ArdA is an antirestriction protein, and the target here, which may be a single domain of it, comes from Alphaproteobacteria. Its binding site combines a largely hydrophobic helical face with the neighbouring loops.

Target sequence: MGQFSVTIYGATGSVLSDNQHRVIIAVGECGYTFEDSTQPSDFDLDIHHFDTMRDFAEHFVDEGLFGDIPERLQFYLDYDAIARDLAHDYSEAEVAGTRLIYRCA

Starting 76-residue minibinder: VRRLRALLEEAERLARLLARADGERVGVAPATFVDRRGRRVTVPAIAFPRRDPPPYLLMPEVARAYADGELRPVPQ

Modelled complex:
Amino acid sequence: MGQFSVTIYGATGSVLSDNQHRVIIAVGECGYTFEDSTQPSDFDLDIHHFDTMRDFAEHFVDEGLFGDIPERLQFYLDYDAIARDLAHDYSEAEVAGTRLIYRCA
Amino acid sequence: VRRLRALLEEAERLARLLARADGERVGVAPATFVDRRGRRVTVPAIAFPRRDPPPYLLMPEVARAYADGELRPVPQ
């Protein structure tokens, strides 16, 4: 994480490219430095497009990232608790109206 | 808060990187706020002049001051 939680604000309705999102999160949220020769792909950064950590947690389960869970048990899962656990490694941000989940390297 | 000249130079470097990221014109434009004492404060921001409506992004230091309530929007 960078030293402060920083939200970069912009007008709603503007669409930024994936590379622009990557740069903004890397510099503004992760605190990465850059030079004139730096490329967006040089930043070690994990970004996902989810509105909430809860949505990201549901994705994590659906993809089998916690292993196979019997369908009858999935309705008993505490997705809010899973989201709280994922929040140890991932953070939420909003950039120019786009909600992102990210993890700094 | 860093000196204004240093913040402007950093904003110009960031605008160049964002322009390279997508081949889009990105520049620096003034953004004006009001501080806690009611004084106007003008700082550089990142601007996307070819978009409609043009968005702006606050530099990280400015965004932090805004979130902390040290800067507020100029009254209508």

Helix 1 of the binder lays L14, L17 and L18 across target V23, I24, V27 and F34, while a binder loop meets the target between I8 and L16. All structures and binding effects below are computed from models rather than measured. Each mutant is compared with its parent, the best design so far, and its mutations are carried forward only if it improves on that parent.

## Mutant 1: A21V/R51K

In helix 1, A21 rests against target N19 and Q20. Loop residue R51 hydrogen-bonds to target Q20 and the V15 backbone. Predicted engagement of the target intensifies with A21V/R51K, which becomes the parent. V21 additionally reaches target P40, while K51 keeps the V15 bond and exchanges Q20 for packing against target L16. Either mutation could supply the gain.

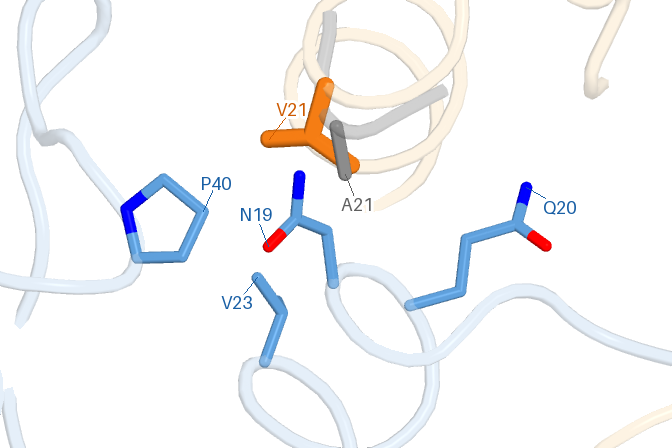
A21V beside target N19, Q20, V23 and P40, with the old side chain gray, the new one orange and target residues blue. In every panel, a dashed line is a polar contact in that particular model; the description keeps to bonds found in a majority of the models.

## Mutant 2: V26I/P60G

Loop residue V26 grazes target Q20, and P60 in helix 2 lies against target G28. V26I/P60G is predicted to perform far worse than the parent. G60 forms a backbone hydrogen bond with target S5, but binder K51 loses its bond to target V15. Glycine may loosen a region that proline holds rigid, although its effect is not isolated.

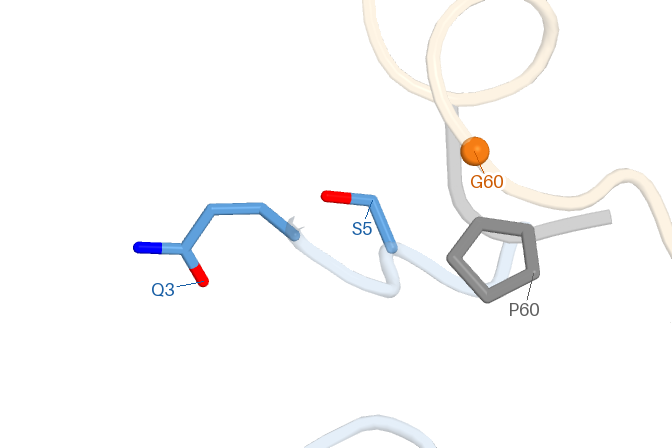
P60G near target Q3 and S5, with the old binder overlaid on the new pose.

## Mutant 3: L14A/E24D

L14 in helix 1 covers target V27 and F34, whereas loop residue E24 has no steady contact. L14A/E24D seems to diminish predicted affinity. A14 touches target F4 instead, and binder R16 loses its salt bridge to target D36. Lost hydrophobic bulk is a plausible cause, though E24D may contribute.

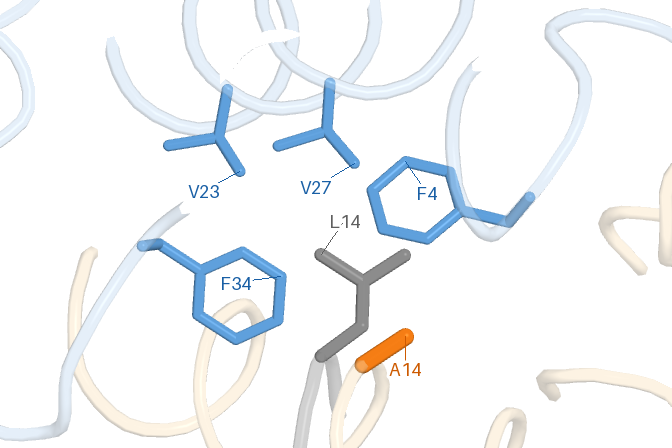
L14A with target F4, V23, V27 and F34.

## Mutant 4: R13N

R13 in helix 1 leans on target F34 and hydrogen-bonds to its backbone. Modelled engagement wanes with R13N. Asparagine keeps the packing but loses the bond, probably because it is too short to reach.

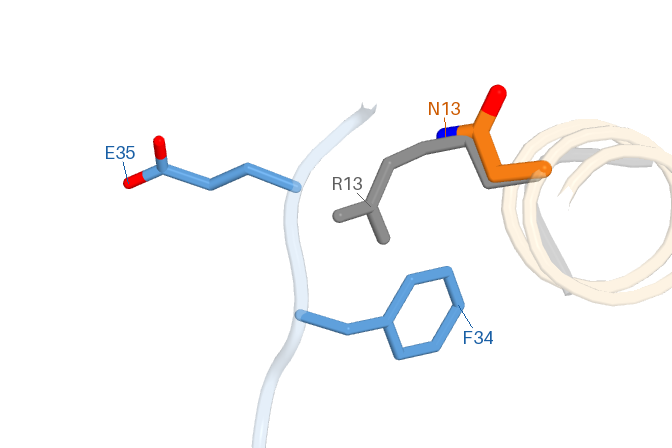
R13N beside target F34 and E35.

## Mutant 5: R13I/R16Y

R13 contacts target F34, and R16, a helical turn away, pairs with target D36. Against the target, R13I/R16Y is expected to perform far worse than the parent. No reliable binding arrangement emerges. Removing two positive charges beside an acidic loop may be responsible.

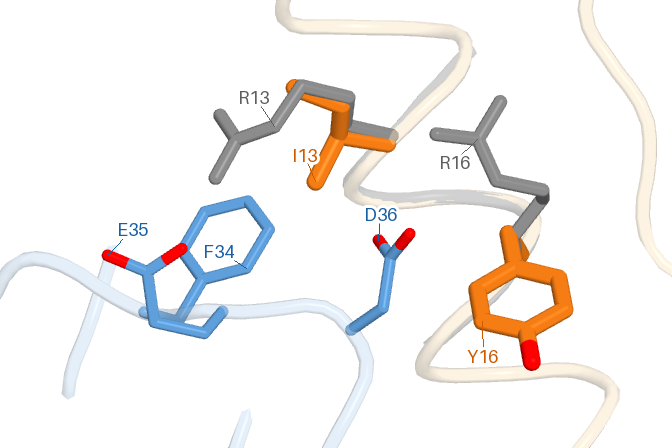
R13I/R16Y overlaid on the earlier pose, near target F34, E35 and D36.

## Mutant 6: E10F/P55E

E10 in helix 1 touches target F34, and loop residue P55 touches target S14. E10F/P55E appears to lower computed affinity. F10 spreads over target F4, V27 and F34, and E55 hydrogen-bonds to target T12 and S14. However, binder K51 and P53 lose their hydrogen bonds, suggesting that the new contacts come at the expense of the loop's fit.

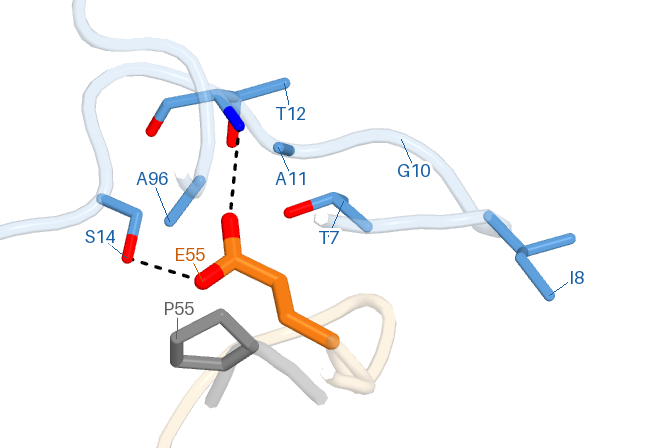
P55E among target residues including A11, T12, S14 and A96.

## Mutant 7: L14Y

L14 sits on target V27 and F34. Predicted engagement strengthens with L14Y, and this mutant becomes the parent. Tyrosine retains both partners, while binder P55 gains contact with target A11 and binder P60 with target V27. The larger aromatic side chain probably fills this hydrophobic patch more fully.

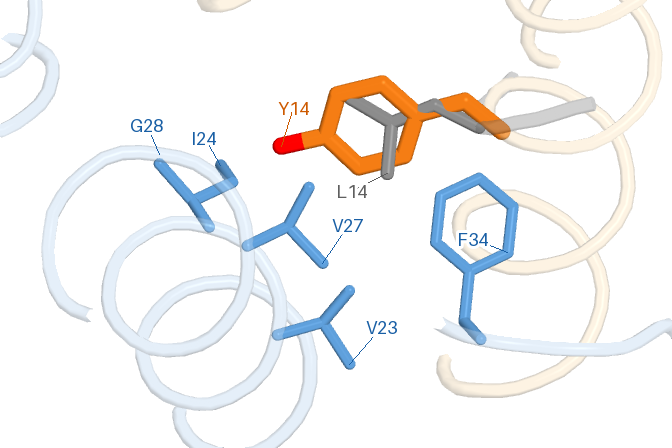
L14Y against target V23, I24, V27, G28 and F34.

## Mutant 8: K51M

K51 hydrogen-bonds to the backbone of target V15 and lies along target L16. K51M is predicted to fare far worse than the parent, and the binder cannot be placed with confidence. Methionine has a similar length but no side-chain hydrogen-bond donor, which suggests that packing alone is insufficient here.

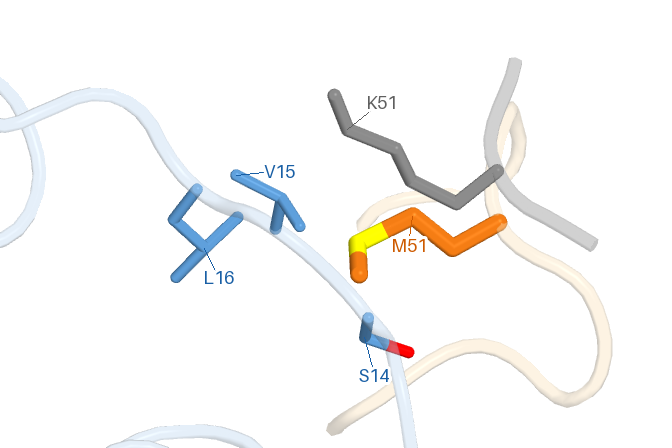
K51M beside target S14, V15 and L16.

## Mutant 9: K51E

K51E reverses the charge of the lysine that contacts target V15 and L16. It seems to diminish modelled affinity. E51 only packs against target S14, consistent with glutamate's inability to donate a bond to a backbone carbonyl. The contacts do not explain why it costs less than methionine.

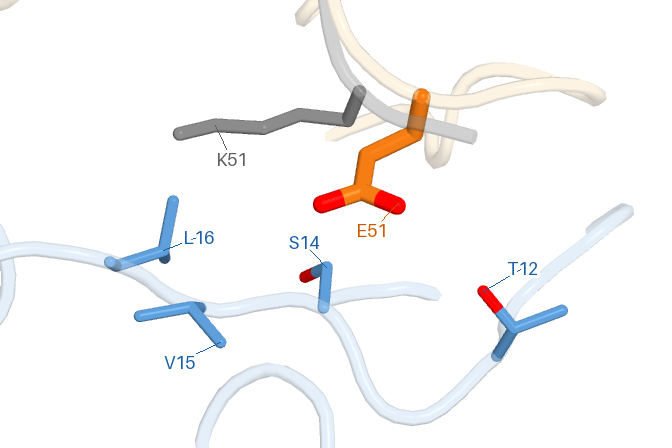
K51E near target T12, S14, V15 and L16.

## Mutant 10: Y14P

Y14 covers target V27 and F34 from within helix 1. Computed engagement falls sharply with Y14P, leaving no dependable pose. Proline removes the aromatic surface and lacks the backbone NH used in helical hydrogen bonding, so it may also distort the helix.

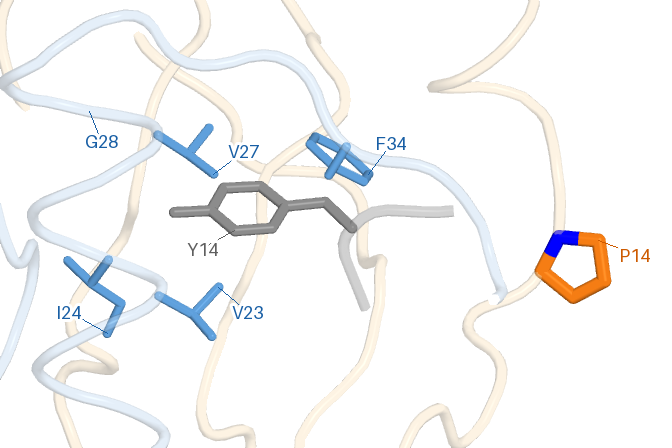
Y14P overlaid on the earlier pose, near target V23, I24, V27 and F34.

## Mutant 11: Y14E

Y14E replaces the same ring over target V27 and F34 with an acid. The mutant is predicted to perform far worse than the parent, and its placement is uncertain. Burying a carboxylate against nonpolar side chains probably costs hydration that the patch cannot repay.

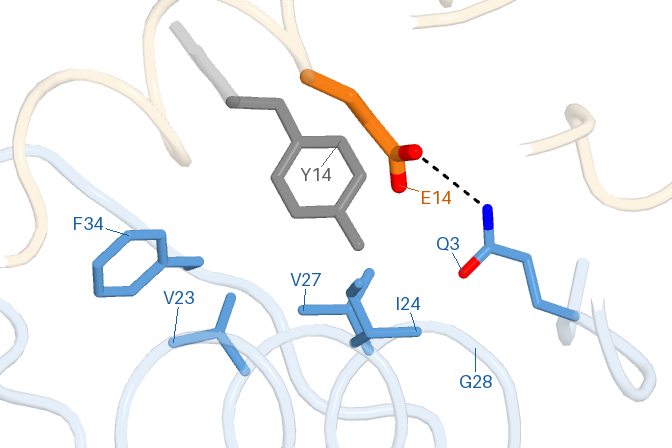
Y14E among target residues including Q3, V27 and F34.

## Mutant 12: L58S

Loop residue L58 shares a backbone hydrogen bond with target T7 and packs against target T7 and Y9. L58S seems to reduce predicted affinity greatly. Serine only skims this stretch, and the bond disappears. Leucine's packing may be what keeps the two backbones aligned.

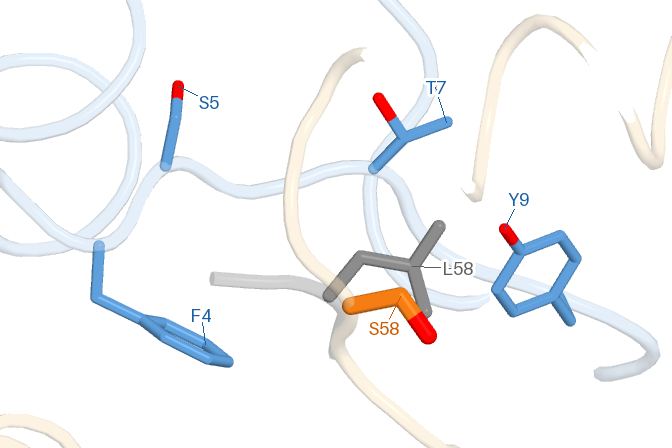
L58S beside target F4, S5, T7 and Y9.

## Mutant 13: Y14L/Y56L

Y14 contacts target V27 and F34, while loop residue Y56 rests on target Y9 and pairs with its backbone. Modelled engagement drops steeply with Y14L/Y56L. The binder shifts, and L56 takes up target I8 and I24 as binder L57 loses them. Since leucine at 14 is tolerated in earlier parents, Y56L may drive the shift, but it is not tested alone.

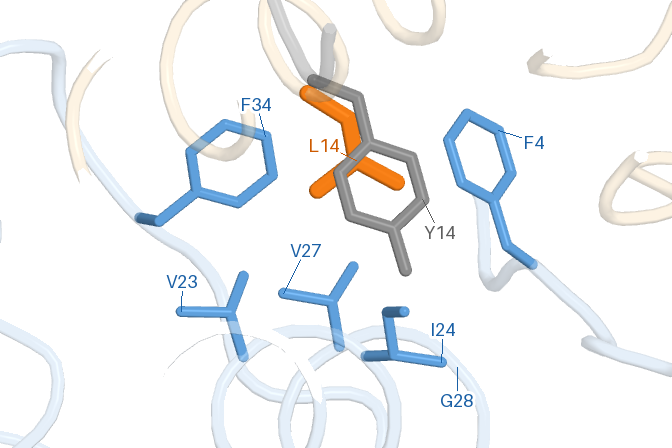
Y14L with target F4, V23, I24, V27 and F34.

## Mutant 14: R13E/E24D

In this parent, R13 lies against target F34 and E24 brushes target Q20. R13E/E24D is expected to perform far worse than the parent. Both local contacts survive, but binder Y56 loses its hold on target Y9. Repulsion between E13 and target E35 and D36 is plausible, although E24D cannot be excluded.

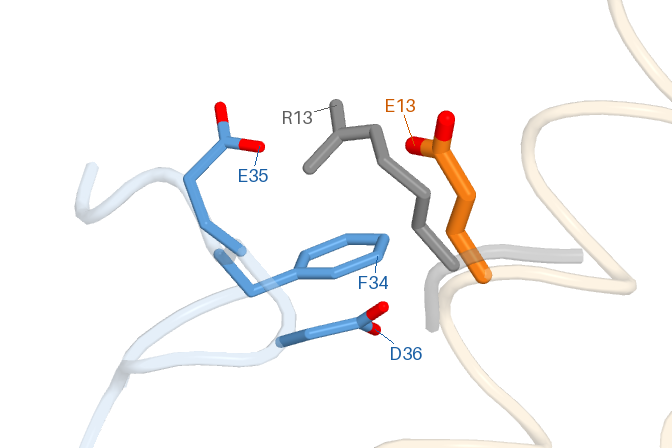
R13E near target F34, E35 and D36.

## Mutant 15: Y14H

Y14H exchanges the ring over target V27 and F34 for a smaller one. It appears to weaken predicted affinity severely, and no convincing complex forms. Histidine is aromatic but fairly polar. Given that leucine is tolerated, hydrophobic bulk probably matters more than aromaticity alone.

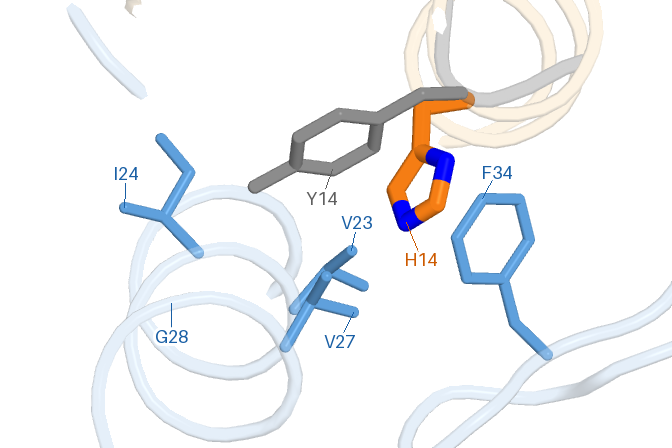
Y14H overlaid on the earlier pose, near target V23, I24, V27 and F34.

## Mutant 16: D22G

At the end of helix 1, D22 hydrogen-bonds to target S17 and contacts target Q20. Predicted engagement intensifies with D22G, which becomes the parent. Glycine scarcely reaches either residue, so the contacts do not explain the gain. It may ease the turn out of the helix or avoid partly burying a charge.

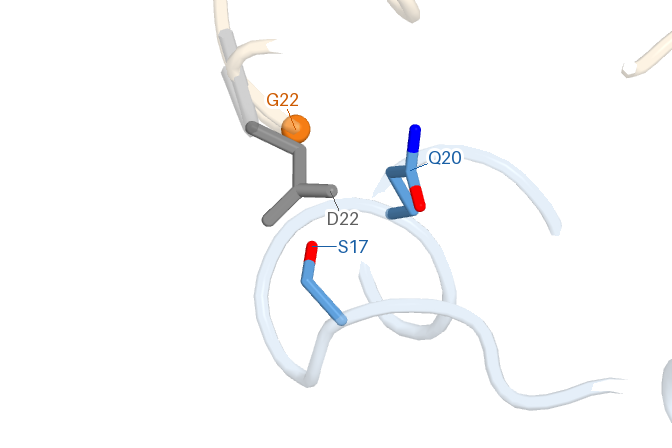
D22G beside target S17 and Q20.

## Mutant 17: L58R

L58 packs against target T7 and Y9 and pairs with the T7 backbone. L58R is computed to perform far worse than the parent. Arginine only grazes T7, the pose shifts, and binder K51 and P53 lose their hydrogen bonds. Together with L58S, this suggests a need for nonpolar packing that length cannot replace.

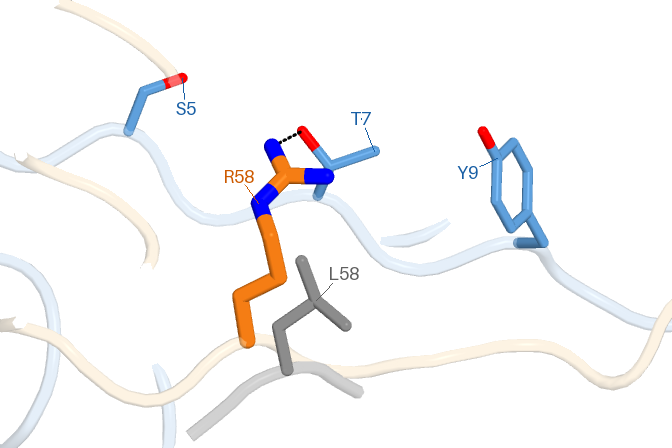
L58R near target S5, T7 and Y9.

## Mutant 18: G22V/P55A

G22 lightly touches target S17 and Q20, and P55 rests against target S14 and A96. G22V/P55A seems to cut predicted affinity sharply, with no trustworthy pose. Valine may strain the helix end, or alanine may loosen the loop, and the two effects cannot be separated.

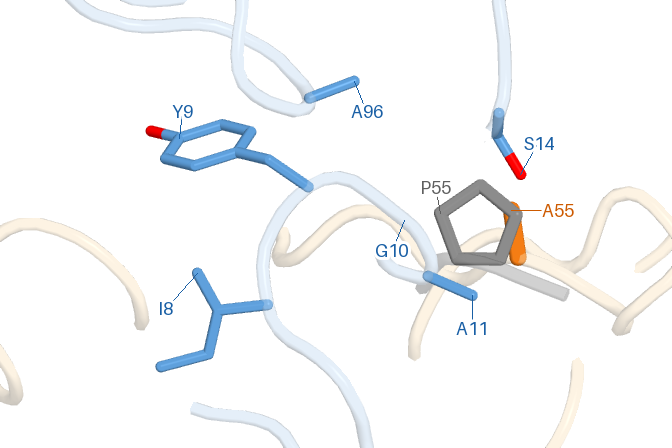
P55A among target residues including A11, S14 and A96.

## Mutant 19: R13K

R13 now makes only glancing contact with target F34 and D36. Predicted engagement persists essentially unchanged with R13K, so the parent is retained. Lysine hydrogen-bonds to the target F34 backbone and forms a salt bridge with target E35. Either long, positive side chain appears to serve, and the extra contacts bring no clear advantage.

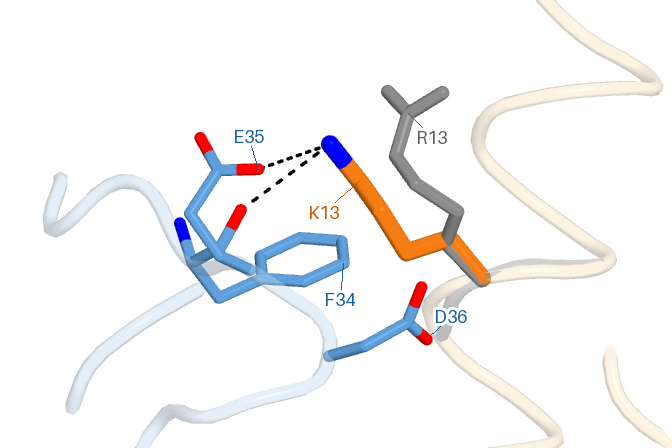
R13K beside target F34, E35 and D36.

## The resulting design

The best design carries L14Y/A21V/D22G/R51K. It has a confidently modelled interface and is predicted to bind far better than the starting design.

Final sequence: VRRLRALLEEAERYARLLARVGGERVGVAPATFVDRRGRRVTVPAIAFPRKDPPPYLLMPEVARAYADGELRPVPQ

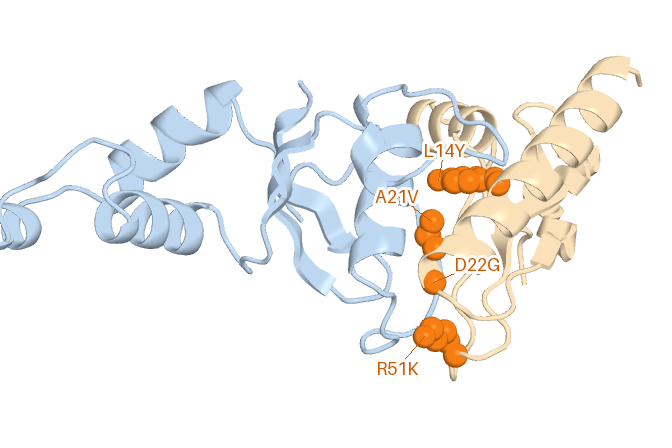
The final complex, with the target pale blue, the binder pale orange and side chains that differ from the start as orange spheres.

## What the target wants

The predictions favor a hydrophobic helical face, formed by binder positions 14, 17, 18 and 21, over target V23, I24, V27, F34 and P40. Tyrosine is the best residue tried at 14, ahead of leucine. Valine at 21 is favored together with lysine at 51, and glycine is preferred to aspartate at 22. Beside the target's acidic loop, the models favor arginine or lysine at binder position 13, and retain binder R16 and R20 in contact with target D36.

The binder loop supplies the other main surface. Here the predictions favor a positive hydrogen-bond donor at 51 for the target V15 backbone, and leucine at 58 against target T7 and Y9. The best model also keeps binder P53 and P55 by target S14, binder Y56 paired with the target Y9 backbone, and binder L57 on target I8 and I24.

The predictions argue against proline, glutamate or histidine at 14, asparagine and probably acids at 13, methionine or glutamate at 51, and serine or arginine at 58. They also disfavor mutants that gain contacts while giving up the loop's existing hydrogen bonds.